# Minibinder variants against a PH domain-containing protein

The target is a PH domain-containing protein from Actinomycetes.

Target sequence: MSTTDPEYVFEQVQIGKGLRPLAQHGFIVVDRGTLTLLDSERQPIDSGPVSQVVAKKIRFTGGKSVSLTVNGTKYNAAPGWGARGVFVLPGDSAHVKSAAEALLHLVAAGGGQSG

Starting binder: LKLVDVSGMSPEERYRYMRTLAEDYREVFERAAARGIDTDADLDADLDLAAPGEPARDFAIIVRQFVQLYPKVDPGDAFLWLRAQAQ

In silico complex, binder last:
């Protein structure tokens, strides 16, 4: 990746591994060819070259979550979903789907696989 | 675990019952993990609300129950909300 490429940050990401919750307000950072998953306290969950990431839309969530394989480990991420309060019932989540689509495109642009 | 008929519940009763579904999520997860079932497996391959396999069956029932309590909520949002509450 060129040093002139912009940094991309997805905030308020609900991150899991299968059914296990890992973060309610996590982050995904793509910077200089590296994709990093961070938990709500900004601690690294995993990190790897974006060119080796496999990203897939998760159909059950209507495309609000993306499966991300990083260093052979599969995670699921719903970017922007955490912006909702814990006392607020689920509602309009179009912004989550839009962010998930952006993440898929970003992985593809970085040389990874997107499905 | 079975779907409960919620049609007669008041809004207050629905809210209280909805809160218990988050505890049901946590308990099903812990029970699956104690049985050595891989709860870290790919959700997309194992979660089918119409015909789920174990352990996804109980999770699918919990999600369906949530949607019956709040029909305007889609199943994906229900799942993400329940997991957020269950930690």
């Amino acid at each position: 990746m060129s040093t002139t490429d912009p940094e991309y940050v997805f905030e308020q990401v609900q991150i899991g591994k299968g059914l296990r919750p890992l973060a309610q307000h996590g982050f995904i950072v793509v910077d200089r060819g590296t994709l990093t998953l961070l938990d709500s306290e900004r601690q690294p969950i995993d990190s790897g070259p974006v060119s080796q990431v496999v990203a897939k839309k998760i159909r059950f969530t209507g495309g609000k979550s993306v499966s991300l394989t990083v260093n052979g480990t599969k995670y699921n991420a719903a970017p922007g979903w955490g912006a909702r309060g814990v006392f607020v019932l689920p509602g309009d989540s179009a912004h989550v789907k839009s962010a998930a689509e952006a993440l898929l495109h970003l992985v593809a642009a970085g040389g990874g696989q997107s499905g | 675990l079975k779907l409960v008929d919620v049609s007669g519940m008041s809004p207050e009763e629905r809210y209280r019952y909805m809160r218990t579904l988050a505890e049901d999520y946590r308990e099903v997860f812990e029970r699956a993990a104690a049985r050595g079932i891989d709860t870290d497996a790919d959700l997309d391959a194992d979660l089918d609300l119409a015909a789920p396999g174990e352990p996804a069956r109980d999770f699918a029932i919990i999600v369906r129950q949530f949607v019956q309590l709040y029909p305007k909520v889609d199943p994906g949002d229900a799942f993400l909300w329940l997991r957020a509450q269950a930690q």

All structures and binding effects here are computed predictions, with no experimental measurement behind them.

## Helix 4 and its surroundings

Asparagine in place of Gly76, in binder helix 4, is predicted to be deleterious relative to the starting design, which serves as the baseline. Gly76 only grazes target Phe60 and Thr61. There may be little room for a side chain, although the variant gives no reliable pose to confirm this.

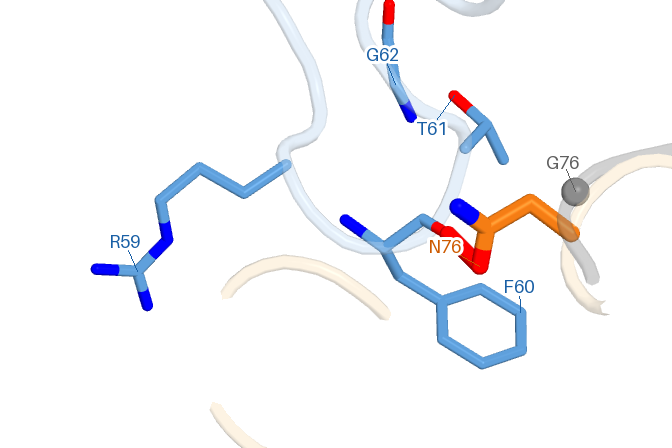
Asparagine (orange) in place of Gly76 (gray), with target Arg59, Phe60, Thr61 and Gly62 in blue. Only one of the repeated predictions is pictured each time, with dashes for its possible hydrogen bonds; the text follows the consensus of the predictions, so the two can differ.

Tyrosine in place of Asp77, together with serine in place of Arg83, is predicted to be strongly deleterious. In the baseline, Asp77 forms a salt bridge with target Lys64 and a hydrogen bond with Ser93. Binder Arg83 hydrogen-bonds to target Gln14, Asn76 and the Gly18 backbone. The variant cannot be placed with confidence, and disrupting either polar network could be responsible.

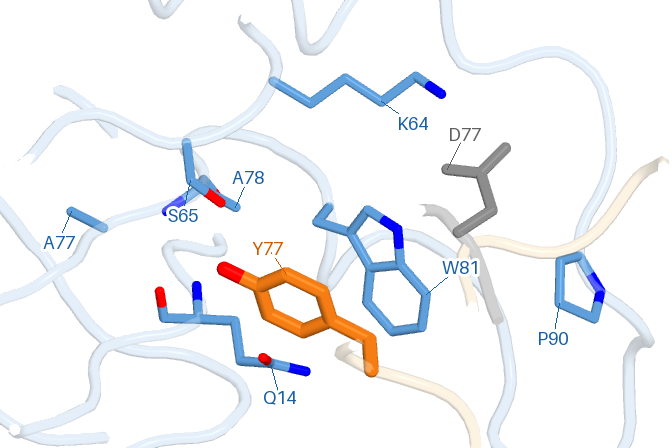
Tyrosine in place of Asp77, overlaid on the baseline pose near target Lys64, Trp81 and Pro90.

A variant with tyrosine in place of Leu43 and lysine in place of Leu80 is also predicted to be highly deleterious. Leu43, in helix 2, rests against target Leu19, while Leu80, in helix 4, fits against target Gln14, Ala78 and Trp81. No dependable pose emerges. Added bulk at the first site or a partly buried charge at the second may be the cause.

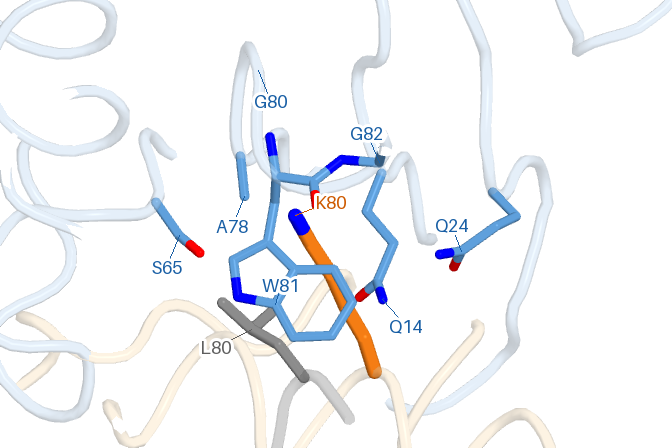
Lysine in place of Leu80, overlaid on the baseline pose near target Gln14, Ala78 and Trp81.

In the loop before helix 4, tyrosine in place of Asp74 is predicted to be strongly deleterious. The swap removes a carboxylate that pairs with target Lys64. The new binding mode is uncertain, but the result suggests that this charge pair matters.

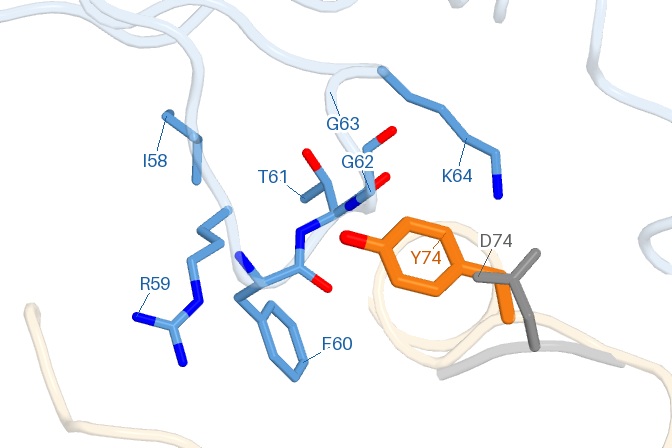
Tyrosine in place of Asp74, overlaid on the baseline pose beside target residues Ile58 through Lys64.

## Helix 1 and the Trp81 patch

Arginine in place of Tyr25 is predicted to be deleterious. This helix 1 tyrosine hydrogen-bonds to the backbone of target Leu19. Arginine replaces a rigid ring with a flexible cation, which nearby target Arg20 might repel, though the model is too uncertain to show it.

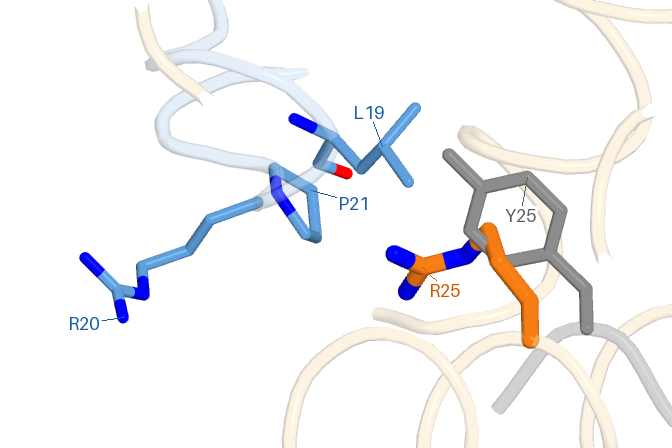
Arginine in place of Tyr25, with target Leu19, Arg20 and Pro21.

Glutamate in place of Ala33, combined with phenylalanine in place of binder Trp81, is predicted to be beneficial, and both enter the baseline. Ala33 has no stable contact, whereas Glu33 forms a salt bridge with target Arg20. Phe81 gives up tryptophan's hydrogen bond to the target Val88 backbone, but stays against target Trp81 and Pro90 and also reaches Leu89. The gain could come from charge pairing, nonpolar fit or both.

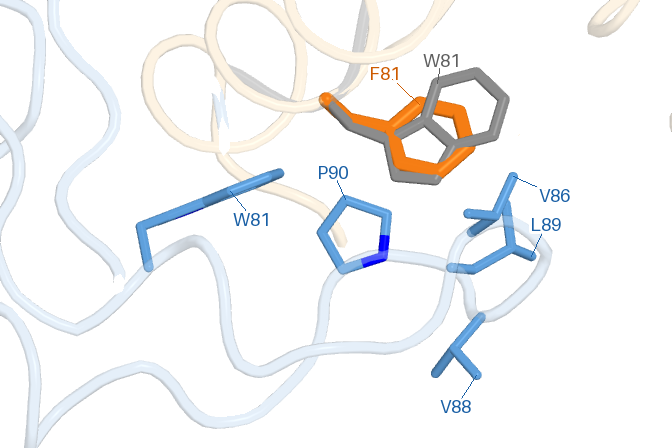
Phenylalanine in place of binder Trp81, with target Trp81, Val88, Leu89 and Pro90.

## Around target Gln14

Methionine in place of Asp44, with histidine in place of Arg83, is predicted to be severely deleterious. Asp44, in helix 2, hydrogen-bonds to the backbone of target Arg59 and Phe60, a role that suits methionine poorly. Histidine probably lacks the reach to link target Gln14, Gly18 and Asn76 as arginine does. The variant has no trustworthy pose, and the two effects cannot be separated.

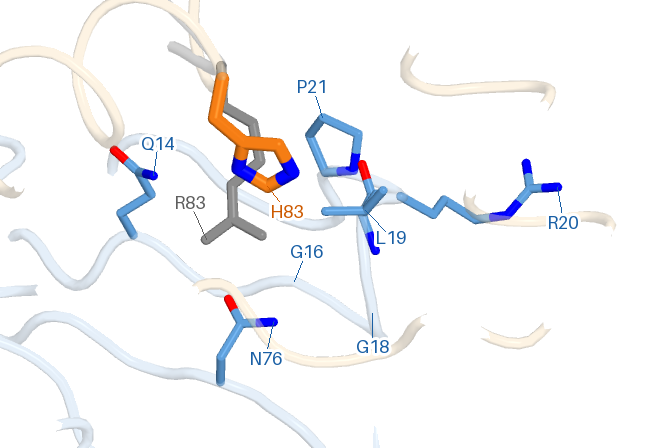
Histidine in place of Arg83, with target Gln14, Gly18, Pro21 and Asn76.

Tyrosine in place of Leu80 is predicted to be strongly deleterious. The ring keeps leucine's contacts and adds a hydrogen bond to target Ser65, so local contacts do not explain the result. Elsewhere, binder Arg19, Leu43 and Asp77 lose their packing against target Phe87, Ile58 and Lys64, respectively. The larger side chain may disturb how the binder sits.

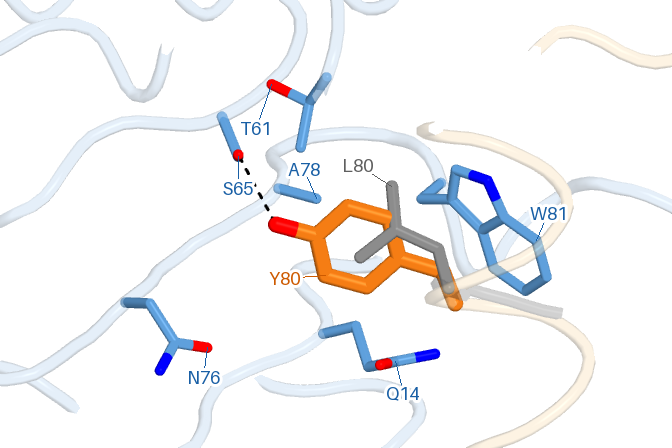
Tyrosine in place of Leu80, with target Gln14, Thr61, Ser65, Ala78 and Trp81.

## The target's Leu19 and Leu89 loops

Valine in place of Phe29 and threonine in place of Ala41 are together predicted to be neutral, and neither is kept. Val29, in helix 1, still meets target Leu19 and Arg20 but no longer reaches Pro21. Thr41, in helix 2, loses alanine's contact with Leu19. Binder Tyr25 now packs against that leucine, which may partly compensate.

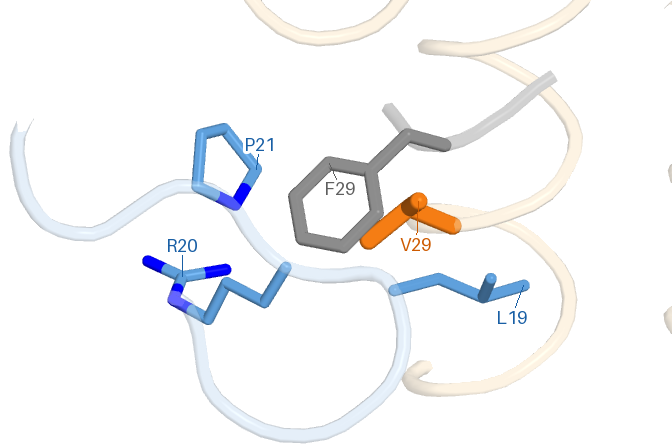
Valine in place of Phe29, with target Leu19, Arg20 and Pro21.

Phenylalanine in place of Tyr70 is predicted to be beneficial and is carried forward. Either ring at this loop position lies against target Leu89, so dropping the hydroxyl plausibly suits a nonpolar neighbor. Changes farther away, including new packing between binder Thr39 and target Leu19, may also contribute.

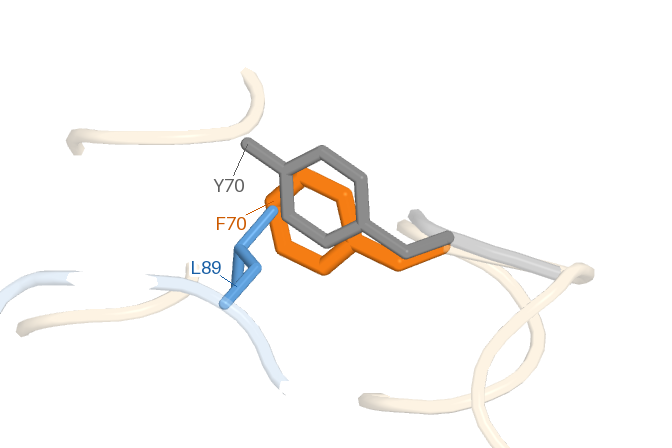
Phenylalanine in place of Tyr70, with target Leu89.

In helix 3, tryptophan in place of Phe66 is predicted to be highly deleterious. Phe66 only brushes target Leu89, and Trp66 makes similarly faint contact with Val88. Binder Phe70, however, loses its contact with Leu89, suggesting that the bulkier indole unsettles neighboring packing.

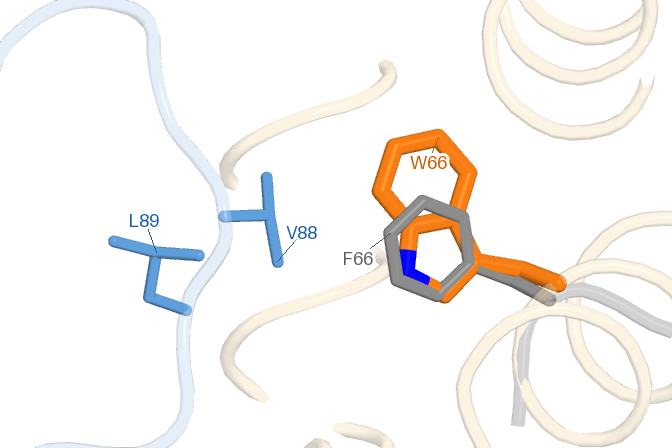
Tryptophan in place of Phe66, with target Val88 and Leu89.

## Helices 2 and 4 across the central interface

Arginine in place of Leu80 is predicted to be strongly deleterious. It preserves the backbone hydrogen bond to target Gln14 and gains a hydrogen bond to Ser65, but leaves Ala78 and brings positive charge close to Lys64. Repulsion and poorer nonpolar fit probably outweigh the added bond.

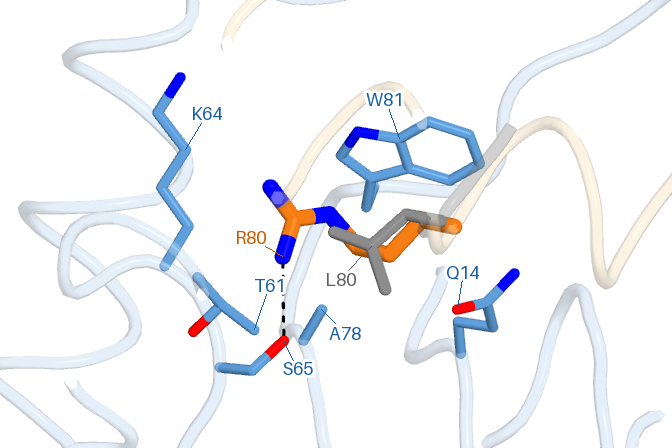
Arginine in place of Leu80, with target Gln14, Lys64, Ser65 and Trp81.

The pairing of lysine in place of Asp40 with isoleucine in place of Phe81 is predicted to be deleterious. Asp40 forms a salt bridge with target Lys17 and a hydrogen bond with the Gly18 backbone, while lysine scarcely meets either. Ile81 contacts target Trp81 instead of Leu89 and Pro90. Either the charge reversal or the missing ring could account for the decline.

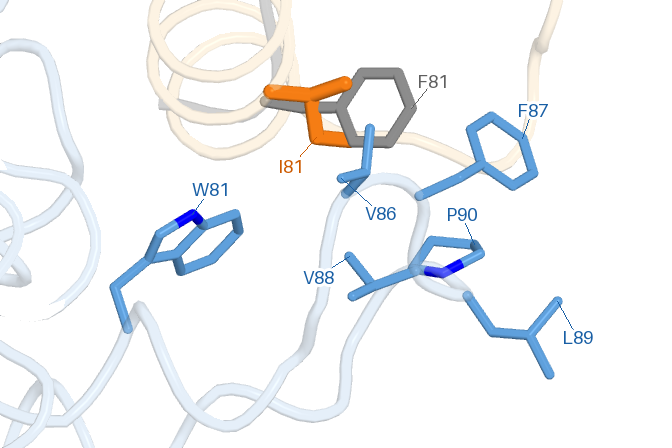
Isoleucine in place of Phe81, with target Trp81, Leu89 and Pro90.

Threonine in place of Phe29, together with methionine in place of Asp42, is predicted to be beneficial, and this variant becomes the baseline. Thr29 keeps contact with target Leu19 but releases Arg20 and Pro21. Met42 packs against Leu19, which aspartate hardly reaches. A more nonpolar setting for that leucine is a plausible explanation, although neither swap is tested alone.

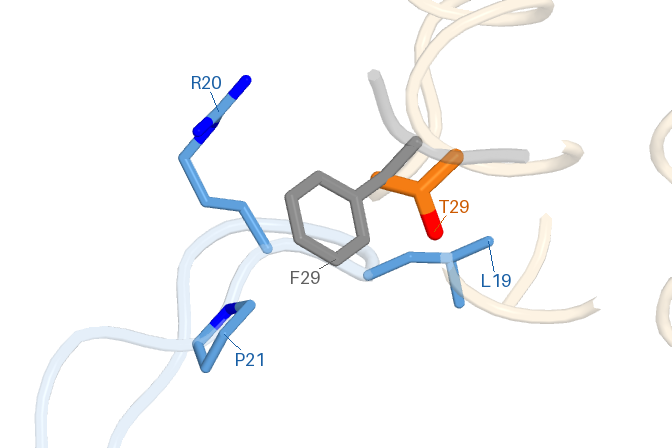
Threonine in place of Phe29, with target Leu19, Arg20 and Pro21.

On this baseline, arginine in place of Leu80 is predicted to be deleterious. It again trades contact with target Ala78 for a hydrogen bond to Ser65 and a position near Lys64. The penalty is smaller than before, perhaps because binder Asp77 gains a salt bridge with that lysine.

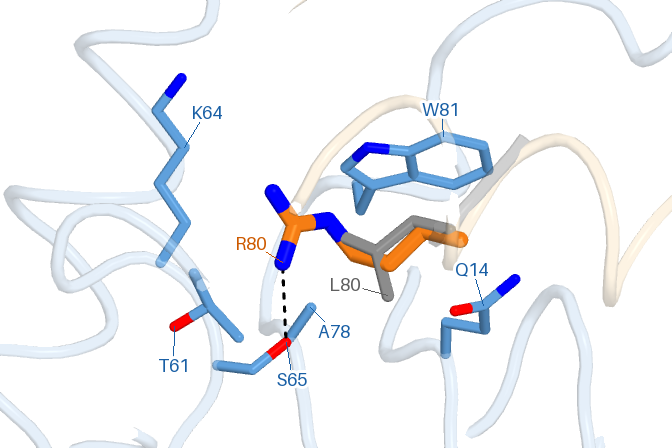
Arginine in place of Leu80, with target Thr61, Lys64, Ser65 and Ala78.

Proline in place of Leu80 is predicted to be severely deleterious. The position loses all stable contact, including its backbone hydrogen bond to target Gln14. The binder shifts, and its Phe70 and Val73 leave target Leu89 and Pro90. Proline has no backbone amide hydrogen and probably distorts helix 4.

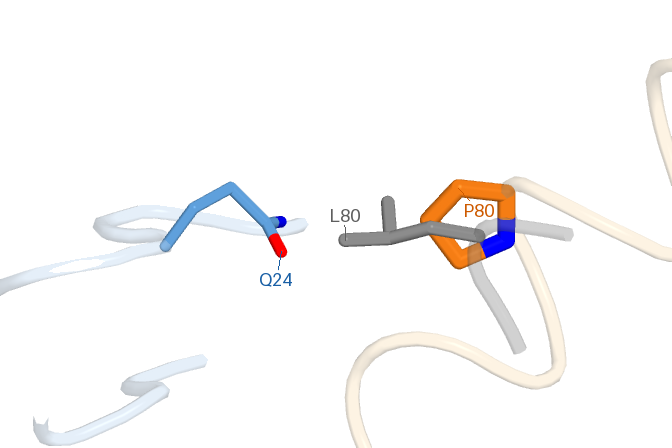
Proline in place of Leu80, with the baseline binder overlaid on the new pose and target Gln24 shown.

## Beside target Lys74 and Lys64

Glutamate in place of Asp44 is predicted to be beneficial and joins the baseline. Both acids form a salt bridge with target Lys74, so the local contacts leave the gain unexplained. The longer side chain may allow better geometry, and binder Asp77 also regains its salt bridge with target Lys64.

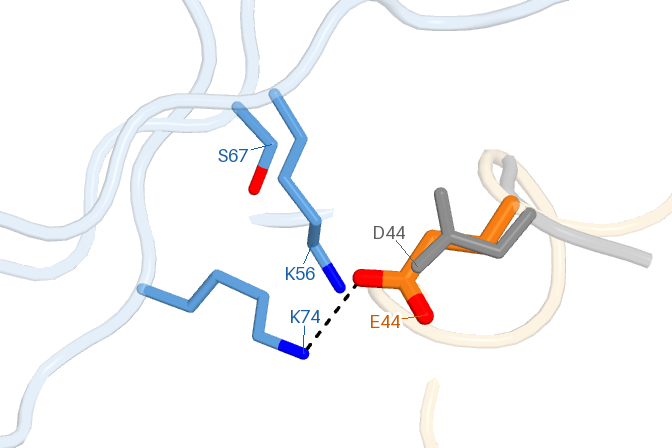
Glutamate in place of Asp44, with target Lys56, Ser67 and Lys74.

Valine in place of Tyr15, combined with tyrosine in place of Asp74, is predicted to be deleterious. Val15, in helix 1, loses the contact that tyrosine makes with target Leu89. Tyr74 exchanges the salt bridge with target Lys64 for packing against Pro90, while binder Phe70 loses Leu89. The result agrees with the earlier swap at Asp74, but position 15 may share the cost.

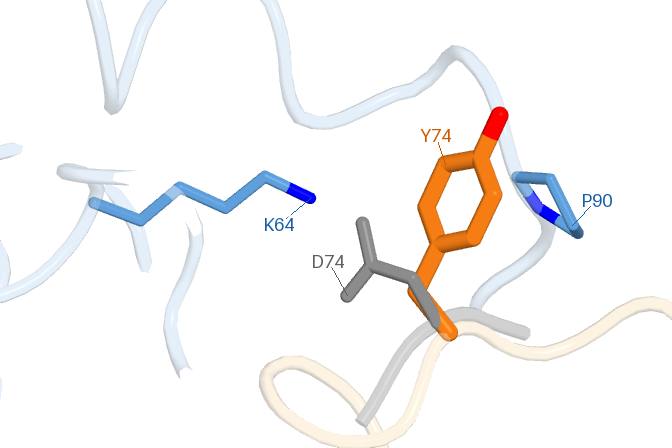
Tyrosine in place of Asp74, with target Lys64 and Pro90.

## The whole interface

The best design carries Thr29, Glu33, Met42, Glu44, Phe70 and Phe81. Together, these swaps are predicted to be strongly beneficial relative to the start, and the interface is modeled with confidence.

Final binder: LKLVDVSGMSPEERYRYMRTLAEDYREVTERAEARGIDTDAMLEADLDLAAPGEPARDFAIIVRQFVQLFPKVDPGDAFLFLRAQAQ

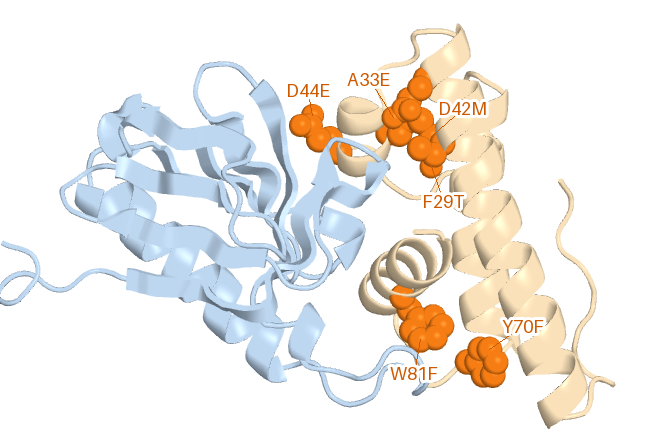
The final complex, with the target in pale blue, the binder in pale orange and side chains that differ from the start as orange spheres.

The predictions favor nonpolar cover for the target's hydrophobic residues. Binder Tyr25, Met42, Leu43 and Phe59 surround target Leu19, while position 29 can do without a ring. Binder Leu47 and Phe79 meet target Phe60. Target Leu89 and Pro90 suit aromatic partners, with phenylalanine preferred over tyrosine at binder position 70 and well accommodated at 81. At binder position 80, leucine outperforms every alternative tried.

Around these patches, the models favor acidic side chains facing the target's basic ones: Glu33 with Arg20, Asp40 with Lys17, Glu44 with Lys74, and Asp74 and Asp77 with Lys64. They also support keeping binder Arg83 for its hydrogen bonds, although evidence for positions 33, 40, 42, 43, 77, 81 and 83 comes only from paired swaps. On the binder, the predictions disfavor positive charge, an aromatic ring or proline at 80, added bulk at 66 or 76, arginine at 25, and tyrosine in place of the acid at 74.